# Shaping a minibinder against an ADF-H domain

The starting design is a minibinder of 63 residues, with two helices joined by a loop, and it has no convincing predicted position on its target. That target is an ADF-H domain-containing protein from leotiomyceta, and the sequence used may be just one domain of it.

Target: MQDIIVAEPPPPSHNPSQSNHQHQDDKTKLDMASESRLYTFSTSTTEKLRKFRLSTSRAKDPQAPIKQDQIDKKTLEISQADDETYTKVQDIADELPEHAPRFVLLSYPLTLASGRLSVPYVMLYYLPVTTNAEMRMLYAGAKELMRNTAEVNKIIEITEAEDLDDIEEKLKGDA

Starting design: SKMTREERRKELERFFGRMKKEYVKEVKKSVVKFKSEEDLEKYVDNEKKYFKKKLSKNYLGEQ

Backbone model:
């Protein structure tokens, strides 16, 4: 049973109130802990993700925010990789590492063929072809958790920074 | 809030099942091609074996 687990990372102080769970005590924690105990998000990271999501829903100019997150392979903590929020796709393309994967959260103002403005909010699942099997498995295992935690409903898979040159086509291809 | 060691082991087994499904999809989409489904499955199972050993050591306290 590959259930949805509301994956708030457990805090070091073991405060169950941060889990935001229903209250069948041990059973609920076991269901929530199955994925969250494997990967962790600090309170700071969770708050940054929440603020990022809120900022994308209010973006009215054409330069909506972009950030990159990563998994620490030693601790399995998921956090913002560079403490930067970008506003141009070229800037994140220049900063993506050639040989390390990233989760990239991106909001992109897009004028559809109908003339309507759309601001899709997506995750780019960036895995360079040089990524080793361990890192590929770590990111594959966290993919759904990251989608749920960042509250995106669309994932675009890319393997190189140059894939961002076609981002508008990739965003429209899901319509 | 504390899981038993057996509960953590079961959590990892569910995780590896989900991870394998996603990883197989990624391998099939990669530029690396396999001669057969059997060769692909052996590759994935071998990589999963080493990853599982490392993860159990680092996060389940099995040293």
């Amino acid at each position: 049973m590959q259930d949805i687990i509301v994956a708030e990372p457990p805090p070091p102080s073991h405060n169950p109130s941060q889990s935001n769970h229903q209250h069948q005590d041990d059973k609920t924690k076991l269901d929530m802990a199955s994925e969250s105990r494997l990967y962790t998000f600090s309170t700071s990271t969770t708050e940054k993700l929440r603020k990022f999501r809120l900022s994308t829903s209010r973006a009215k100019d054409p330069q909506a925010p972009i950030k990159q997150d990563q998994i620490d392979k030693k601790t399995l903590e998921i956090s913002q990789a560079d403490d930067e929020t970008y506003t141009k796709v070229q800037d994140i393309a220049d900063e993506l590492p050639e040989h390390a994967p990233r989760f990239v959260l991106l909001s992109y103002p897009l004028t559809l063929a109908s003339g309507r403005l759309s601001v899709p909010y997506v995750m780019l699942y960036y895995l360079p072809v040089t990524t080793n099997a361990e890192m590929r498995m770590l990111y594959a295992g966290a993919k759904e958790l990251m989608r749920n935690t960042a509250e995106v409903n669309k994932i675009i898979e890319i393997t190189e920074a140059e894939d961002l040159d076609d981002i508008e086509e990739k965003l429209k291809g899901d319509a | 809030s504390k899981m038993t060691r057996e509960e953590r082991r079961k959590e990892l087994e569910r995780f590896f099942g989900r991870m394998k499904k996603e990883y197989v999809k990624e391998v099939k989409k990669s530029v690396v091609k396999f001669k057969s489904e059997e060769d692909l499955e052996k590759y994935v199972d071998n990589e999963k074996k080493y990853f599982k050993k490392k993860l159990s050591k680092n996060y389940l306290g099995e040293q």

Every structure and effect on binding here is a computed estimate, presumably reasonable but never measured. Each step mutates the current lead, meaning the best binder so far, and is judged against it.

## The two helices and their connecting loop

Q: Is binding lost with methionine 19 to lysine and phenylalanine 51 to tryptophan?

A: Yes, predicted binding declines. The mutations put a charge on helix 1 and a larger ring on helix 2. Neither version settles into a reliable pose, so there are no contacts to explain the drop. The starting design stays.

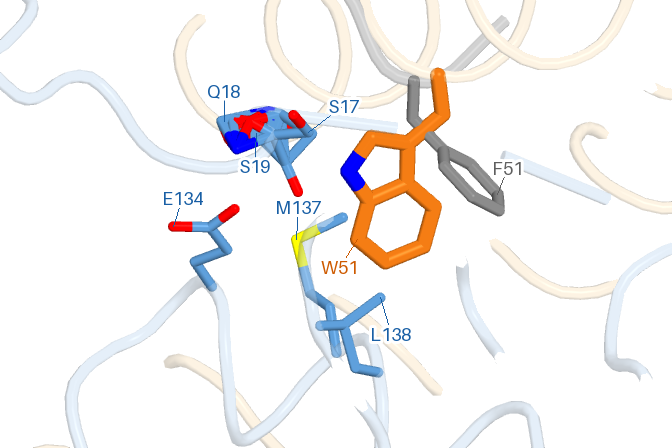
Phenylalanine 51 to tryptophan near target Glu134, Met137 and Leu138, with the old binder overlaid on the new pose; old side chains are gray, new ones orange and target residues blue. These views use one predicted model apiece and draw its polar contacts as dashes; the discussion ignores those that don't recur across predictions.

Q: Is binding better after arginine 8 to tyrosine, glutamate 26 to leucine and glutamate 47 to isoleucine, or not?

A: Not better; it is predicted to be worse. Three charged side chains on the helices become more hydrophobic, yet the binder's placement remains uncertain and the cause is unclear. None is kept.

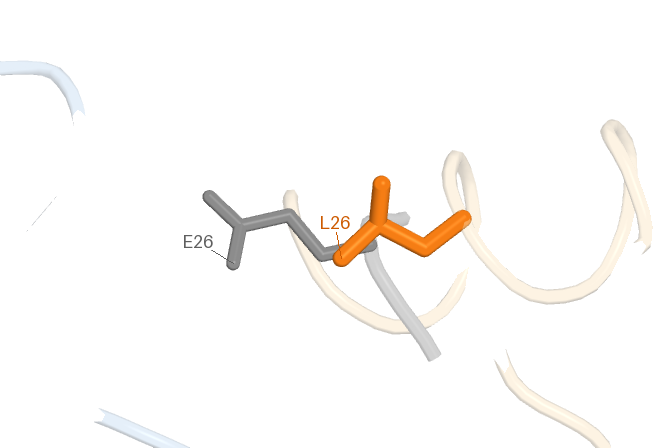
Glutamate 26 to leucine, with the old binder overlaid on the new pose and no target residue near enough to draw.

Q: Is the variant with arginine 14 to asparagine and lysine 54 to arginine an improvement or a regression?

A: A predicted improvement, and a credible pose now appears. On helix 2, Arg54 forms a salt bridge with target Glu134, a pairing well suited to arginine's broad, positively charged tip. On helix 1, Asn14 just brushes target Ser34. The bridge may help settle the binder, but the mutations share the credit, and both enter the current lead.

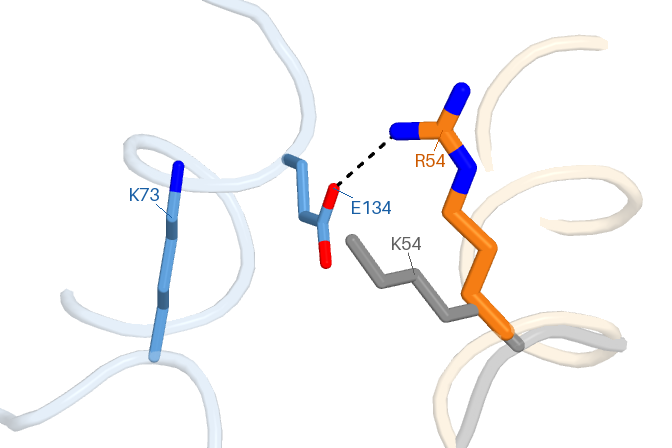
Lysine 54 to arginine, with target Lys73 and Glu134.

Q: What does valine 31 to proline do to binding?

A: It strengthens predicted binding. Neither side chain at this loop position keeps contact with the target, and the binder's Tyr59 even loses its packing against target Arg37, so contacts don't explain the gain. Proline restricts the backbone and might steady the turn between the helices. Pro31 is carried forward.

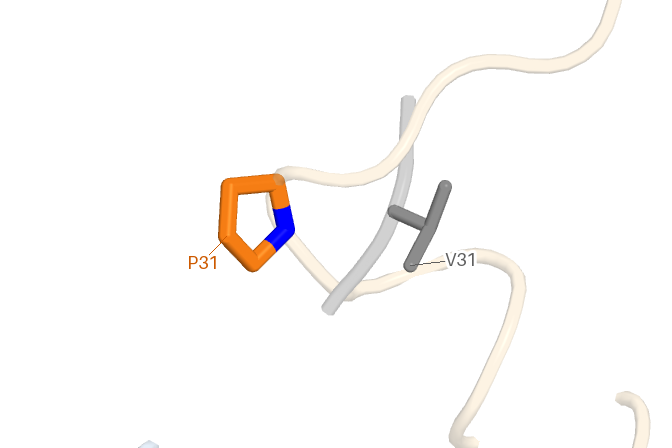
Valine 31 to proline, with the old binder overlaid on the new pose and no target residue within drawing range.

## Around target Leu38 and Met137

Q: After glycine 17 to leucine, arginine 18 to lysine, methionine 19 to leucine and glutamate 47 to aspartate, how well does this binder bind?

A: Probably less well, and the prediction no longer places it reliably. In the current lead, Met19 rests against target Met137 and Gly141, and Glu47 also leans on Met137. Arg18 grazes target Glu35, while Gly17 has no lasting contact. Shorter side chains at 19 and 47 may fall short of Met137, though no single mutation can be blamed. All are dropped.

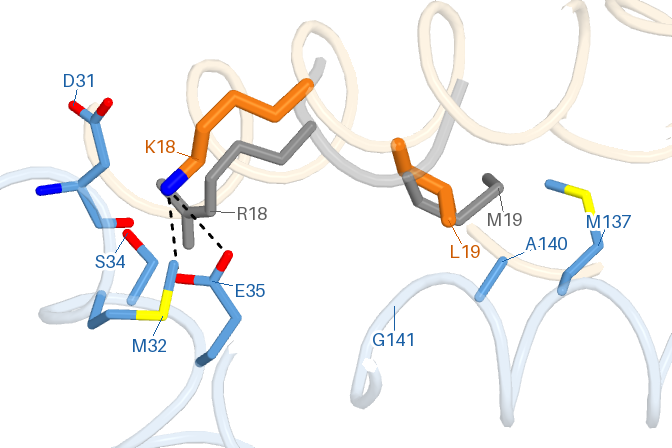
Arginine 18 to lysine and methionine 19 to leucine, with target residues including Glu35, Met137 and Gly141.

Q: Is binding lost with glutamate 11 to isoleucine?

A: Yes, binding is expected to weaken. Glu11, on helix 1, hydrogen bonds to the backbone of target Leu38. Isoleucine's hydrocarbon side chain cannot, and lies against target Arg37 instead. The binder shifts, and its Glu47 leaves target Met137. In this pose the hydrogen bond seems worth more than the new packing, so Glu11 stays.

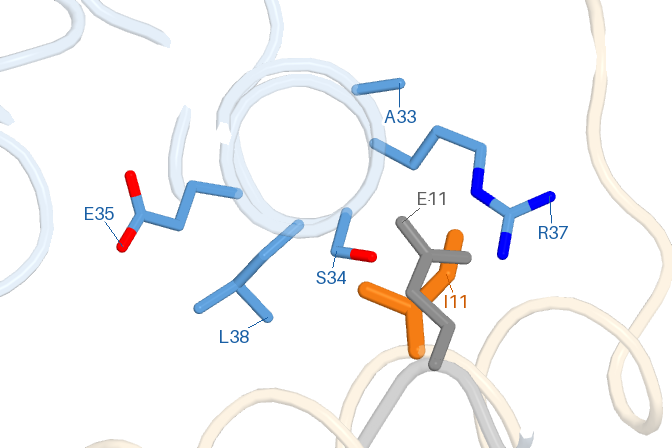
Glutamate 11 to isoleucine, with target residues including Ser34, Arg37 and Leu38.

Q: Is binding better after glutamate 47 to alanine, or not?

A: Not at all. It is predicted to be much worse, with no dependable pose. Glutamate's methylene groups can pack against a hydrophobic neighbor such as target Met137, and alanine lacks that reach. Lost packing is a plausible cause, though the lost charge could matter too. Helix 2 keeps Glu47.

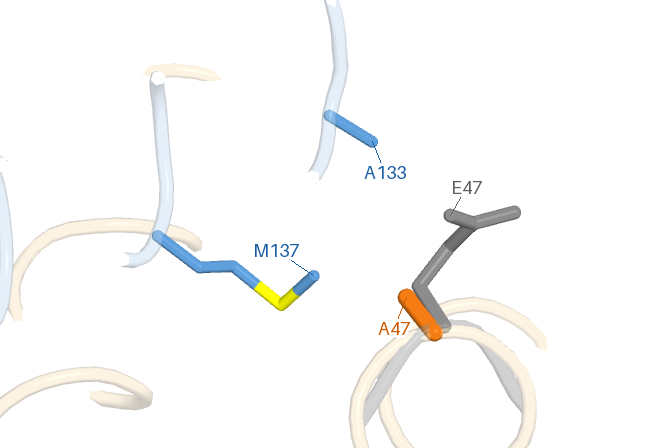
Glutamate 47 to alanine near target Ala133 and Met137, with the variant overlaid on the earlier pose.

Q: Is the variant with methionine 3 to leucine, glutamate 11 to isoleucine and glutamate 26 to glutamine an improvement or a regression?

A: A predicted regression. Leu3, ahead of helix 1, still meets target Arg37, but Ile11 gives up the hydrogen bond to target Leu38. Glu26 packs against and hydrogen bonds to target Tyr125, whereas Gln26 only skims that area.

As the pose moves, binder Met19 and Tyr23 gain packing on target Ala140 and Ala133, while binder Glu22 loses its salt bridge to target Lys143 and Glu47 leaves target Met137. The lost polar contacts may outweigh the gains. The current lead stands.

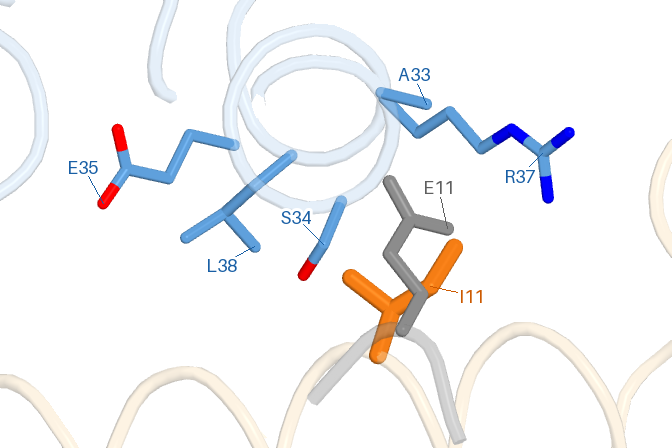
Glutamate 11 to isoleucine, shown beside target Ser34, Arg37 and Leu38.

Q: What does combining asparagine 14 to leucine, phenylalanine 15 to valine and leucine 55 to isoleucine do to binding?

A: It sharply weakens predicted binding and leaves the pose uncertain. Asn14 has no persistent contact in the current lead, but Phe15 spans target Leu38, Tyr39 and Gly141, and Leu55 meets Leu38 from helix 2. Valine is far smaller than phenylalanine, and isoleucine branches closer to the backbone than leucine, so either could spoil this hydrophobic cluster. None is kept.

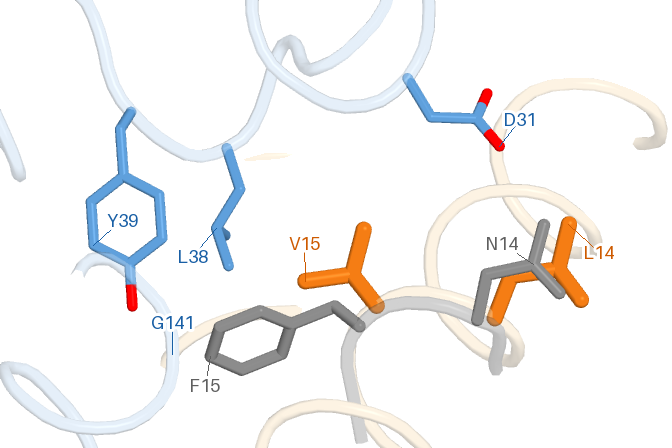
Phenylalanine 15 to valine and asparagine 14 to leucine, with target Asp31, Leu38, Tyr39 and Gly141.

Q: After phenylalanine 15 to methionine, tyrosine 23 to phenylalanine and lysine 48 to glutamine, how well does this binder bind?

A: Probably less well, by the prediction. Met15 retains target Leu38 but trades Tyr39 and Gly141 for Ser34 and Glu35. Phe23 preserves tyrosine's packing on target Arg136 and Met137, and Gln48 sits against Met137, which lysine only grazes. The binder shifts, its Tyr59 regaining target Arg37 and its Glu47 losing Met137. The missing ring at 15 is one suspect, and the variant is set aside.

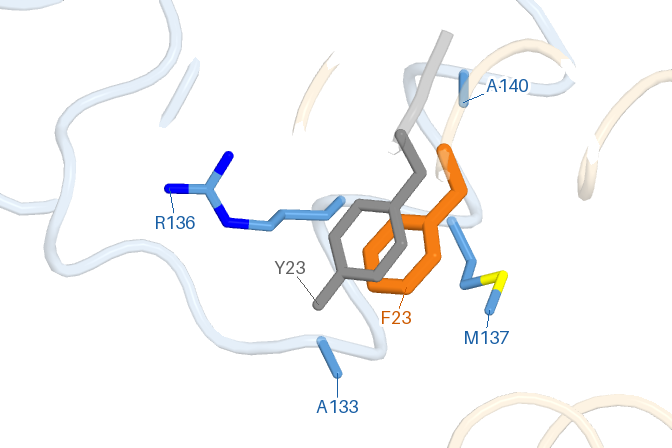
Tyrosine 23 to phenylalanine, with target Ala133, Arg136, Met137 and Ala140.

Q: Is binding lost with leucine 12 to isoleucine and phenylalanine 15 to leucine?

A: Yes, predicted binding falls steeply, and no trustworthy pose remains. Leu12 only lightly touches target Leu38, whereas Phe15 packs against it and reaches target Tyr39 and Gly141. Valine, methionine and leucine at 15 all appear in losing variants, suggesting that this patch prefers a broad aromatic ring, although none is tested alone. The current lead is unchanged.

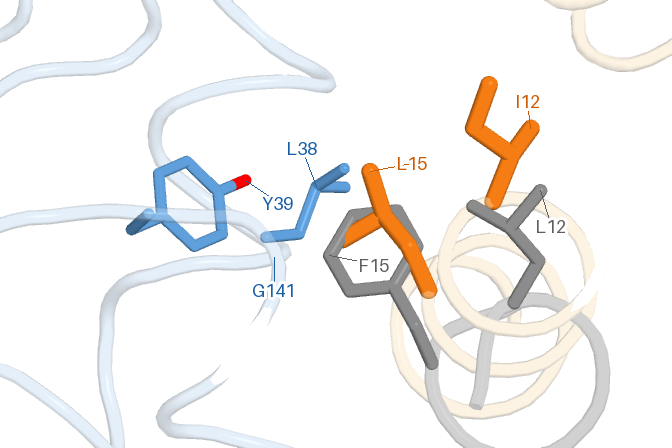
Phenylalanine 15 to leucine and leucine 12 to isoleucine, with target Leu38, Tyr39 and Gly141.

## Helix 2 and the surrounding positions

Q: Is binding better after phenylalanine 51 to leucine, or not?

A: Better, yes, by a large predicted margin. Both side chains pack against target Glu134, Met137 and Leu138, but the pose adjusts and binder Tyr59 recovers its contact with target Arg37. With the same neighbors before and after, shape is the likely explanation: a smaller hydrophobic group may let the helices seat more comfortably. That also fits the poorer showing of the earlier tryptophan variant. Leu51 joins the current lead.

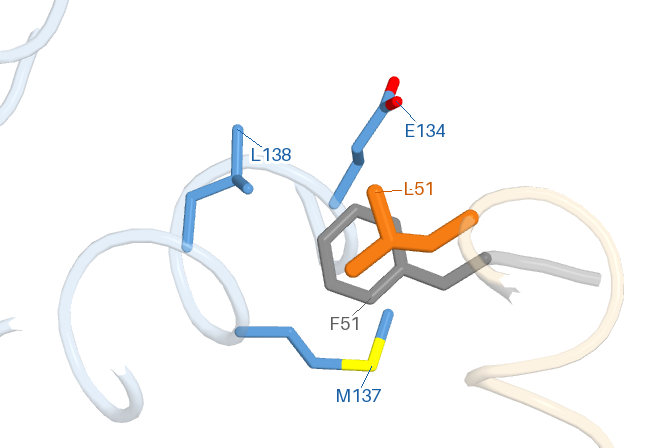
Phenylalanine 51 to leucine, with target Glu134, Met137 and Leu138.

Q: Is the variant with methionine 3 to leucine and arginine 18 to glycine an improvement or a regression?

A: A large predicted regression. Leu3 maintains the contact with target Arg37, while Gly18 loses arginine's faint touch on target Gly141. The larger changes accompany a shift in pose: binder Met19 leaves target Met137 and Gly141, and Glu22 leaves target Ala140. Binder Glu26 and Glu47 find new packing, but Glu26 also approaches target Glu157, a like charge. This rearrangement may account for the loss, though which mutation drives it is unknown. Neither is kept.

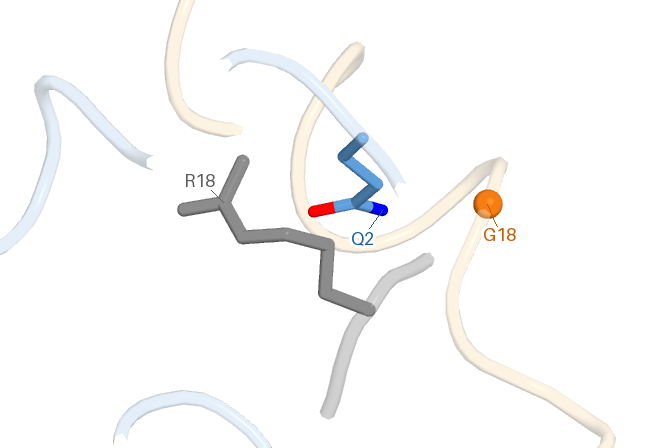
Arginine 18 to glycine near target Gln2, with the old binder overlaid on the new pose.

Q: What does combining tyrosine 43 to phenylalanine, lysine 48 to methionine and tyrosine 59 to phenylalanine do to binding?

A: It strengthens predicted binding. All three lie on helix 2. Met48 packs against target Met137, plausibly a better match than the charged lysine that hardly touches it. Phe59 holds target Leu38 but releases Arg37, and position 43 remains out of contact.

The pose shifts, giving binder Glu11, Met19 and Glu26 packing on target Leu38, Leu138 and Ala140, respectively. Binder Phe15 and Met19 leave target Gly141, and Glu22 loses its bridge to target Lys143. The three mutations go forward together, their separate contributions unresolved.

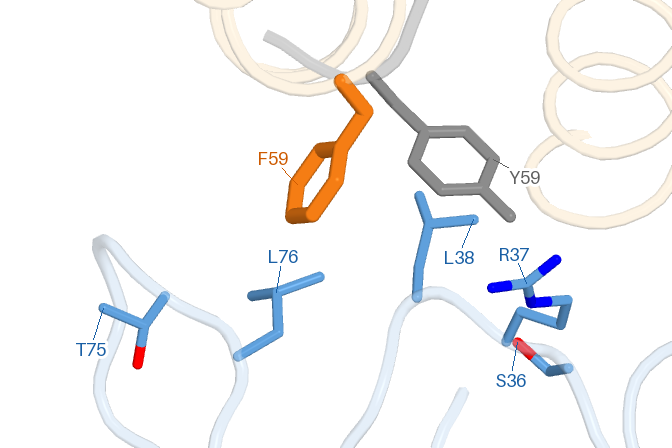
Tyrosine 59 to phenylalanine, with target residues including Arg37, Leu38 and Leu76.

Q: After valine 32 to leucine, how well does this binder bind?

A: About as well as before, the prediction suggests. Neither side chain at this loop position engages the target, so the extra carbon probably has little to act on. Val32 stays.

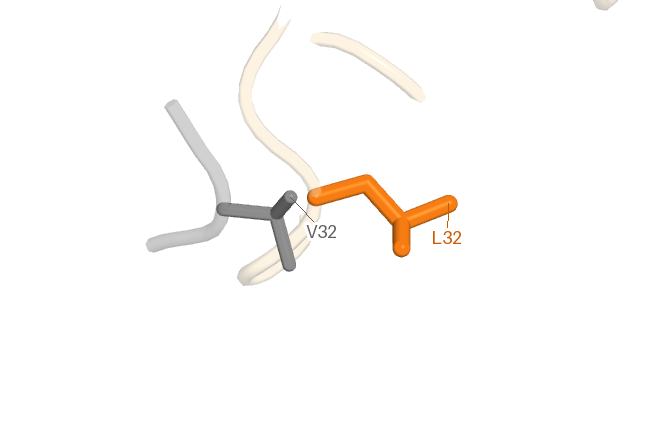
Valine 32 to leucine, with no target residue close enough to show.

Q: Is binding lost with arginine 18 to glycine alone?

A: No, predicted binding is preserved. Arg18 has no regular target contact in the current lead, and glycine adds none, although the pose moves and binder Glu11 comes off target Arg37. The earlier steep loss may therefore depend on Leu3 or on that older design. With nothing gained, Arg18 remains.

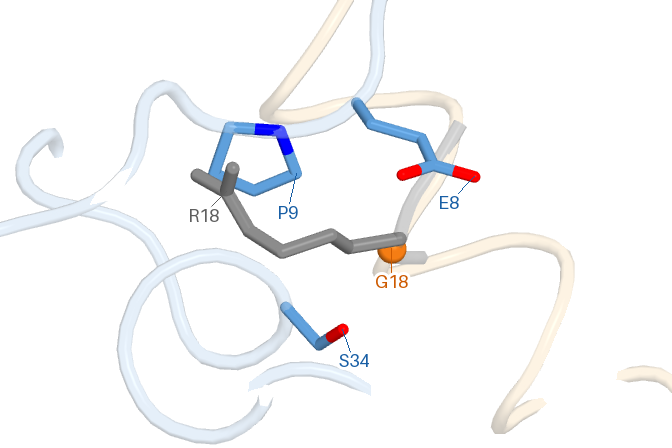
Arginine 18 to glycine, with the old binder overlaid on the new pose and target Glu8, Pro9 and Ser34 drawn.

## The edges of the interface

Q: Is binding better after arginine 9 to leucine, glutamate 11 to isoleucine, tyrosine 50 to histidine and asparagine 58 to glutamine, or not?

A: Better, yes, as predicted. Asn58 hardly reaches target Lys74, while the longer Gln58 hydrogen bonds to its backbone. Ile11 packs against target Ser34 and Arg37, where glutamate meets Arg37 and Leu38, and binder Phe15 gains target Ser36. His50 gives up a faint touch on target Glu134, and position 9 stays clear of the target.

Why might Ile11 be acceptable now? In this pose Glu11 no longer makes its backbone hydrogen bond, so there may be less to lose. The other mutations could also be compensating. All four enter the current lead.

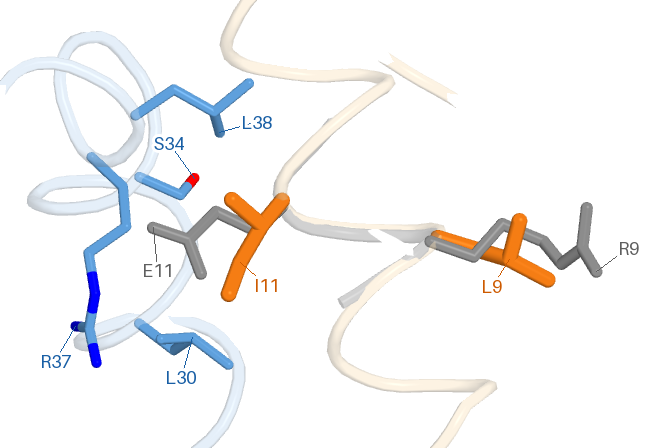
Glutamate 11 to isoleucine and arginine 9 to leucine, with target Leu30, Ser34, Arg37 and Leu38 and the old binder overlaid on the new pose.

Q: Is the glutamate 26 to methionine variant an improvement or a regression?

A: A major predicted regression. Glu26, on helix 1, hydrogen bonds to target Tyr125, forms a salt bridge with Lys143 and packs against Tyr125 and Ala140. Methionine only packs, against target Leu127 and Arg136. Binder Phe15 and Met19 regain target Gly141, but Asn14, Phe15 and Arg18 lose packing along target Ser34 to Ser36. The carboxylate appears to be an anchor, consistent with the losing leucine and glutamine variants. Glu26 stays.

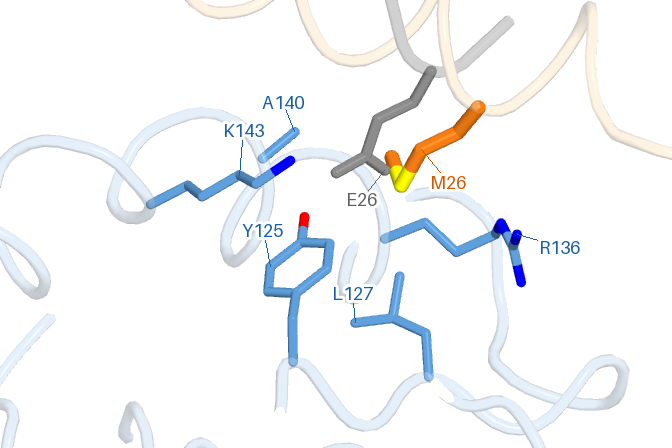
Glutamate 26 to methionine, with target Tyr125, Leu127, Arg136, Ala140 and Lys143.

Q: What does combining glutamate 6 to aspartate, leucine 51 to isoleucine and phenylalanine 59 to tyrosine do to binding?

A: Nothing notable; predicted binding holds steady. Position 6 has no lasting target contact either way. Ile51 meets the same target Glu134, Met137 and Leu138 as leucine, and Tyr59 keeps the ring contact with target Leu38. These similar side chains seem to be tolerated, and the current lead stands.

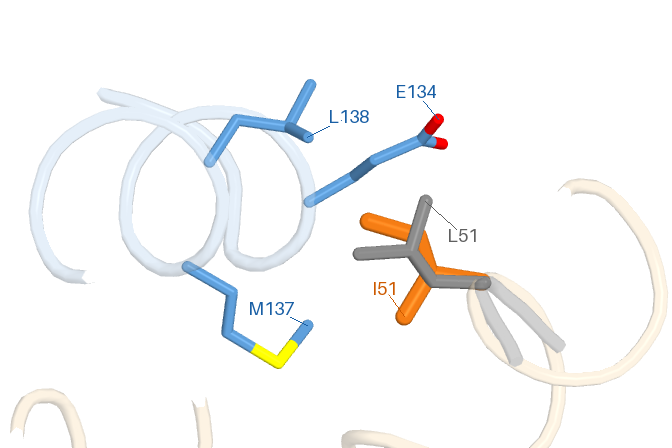
Leucine 51 to isoleucine, with target Glu134, Met137 and Leu138.

## The whole interface

The best design overall has a confidently modelled interface and is predicted to bind far better than the start. It carries Leu9, Ile11, Asn14, Pro31, Phe43, Met48, His50, Leu51, Arg54, Gln58 and Phe59.

Final design: SKMTREERLKILENFFGRMKKEYVKEVKKSPVKFKSEEDLEKFVDNEMKHLKKRLSKQFLGEQ

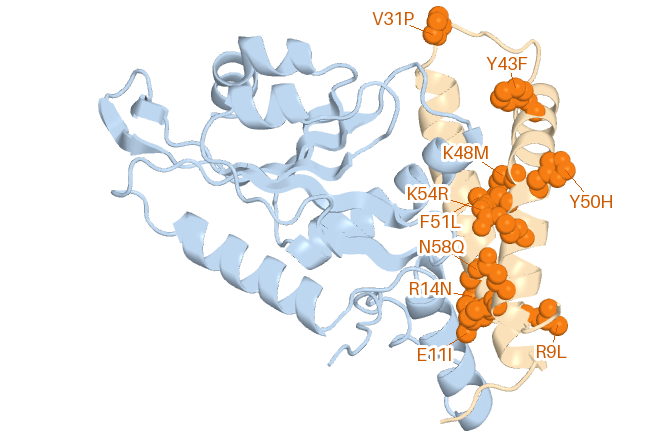
The final complex, with the target pale blue, the binder pale orange and side chains that differ from the start as orange spheres.

What does this target want? The predictions favor hydrophobic cover over two patches. Around target Leu38, Tyr39 and Leu76, that means a ring at binder position 15, supported by Leu12, Leu55 and phenylalanine or tyrosine at 59. Around target Met137 and Leu138, it means Met19, Tyr23, Met48 and a medium-sized aliphatic residue at 51.

At the edges, they favor well-matched polar groups. Binder Glu26 pairs with target Tyr125 and Lys143, and Arg54 with target Glu134 and the backbone of Lys73. Binder Gln58 reaches the backbone of target Lys74, and Asn14 hydrogen bonds to target Asp31 and Ser34. Binder Arg18 and Lys29 form salt bridges with target Glu35 and Glu157, though Lys29 also lies near the like-charged Lys143. Away from the contacts, proline is favored at loop position 31.

The predictions argue against a bulky ring at 51, removing the carboxylate at 26 and, less directly, losing the ring at 15. Cutting Glu47 back to alanine is also risky, although its contact with target Met137 is absent from the final pose. Finally, they favor checking what a side chain does in the current pose before replacing it: isoleucine at 11 is costly where it removes a hydrogen bond, yet belongs to the best design.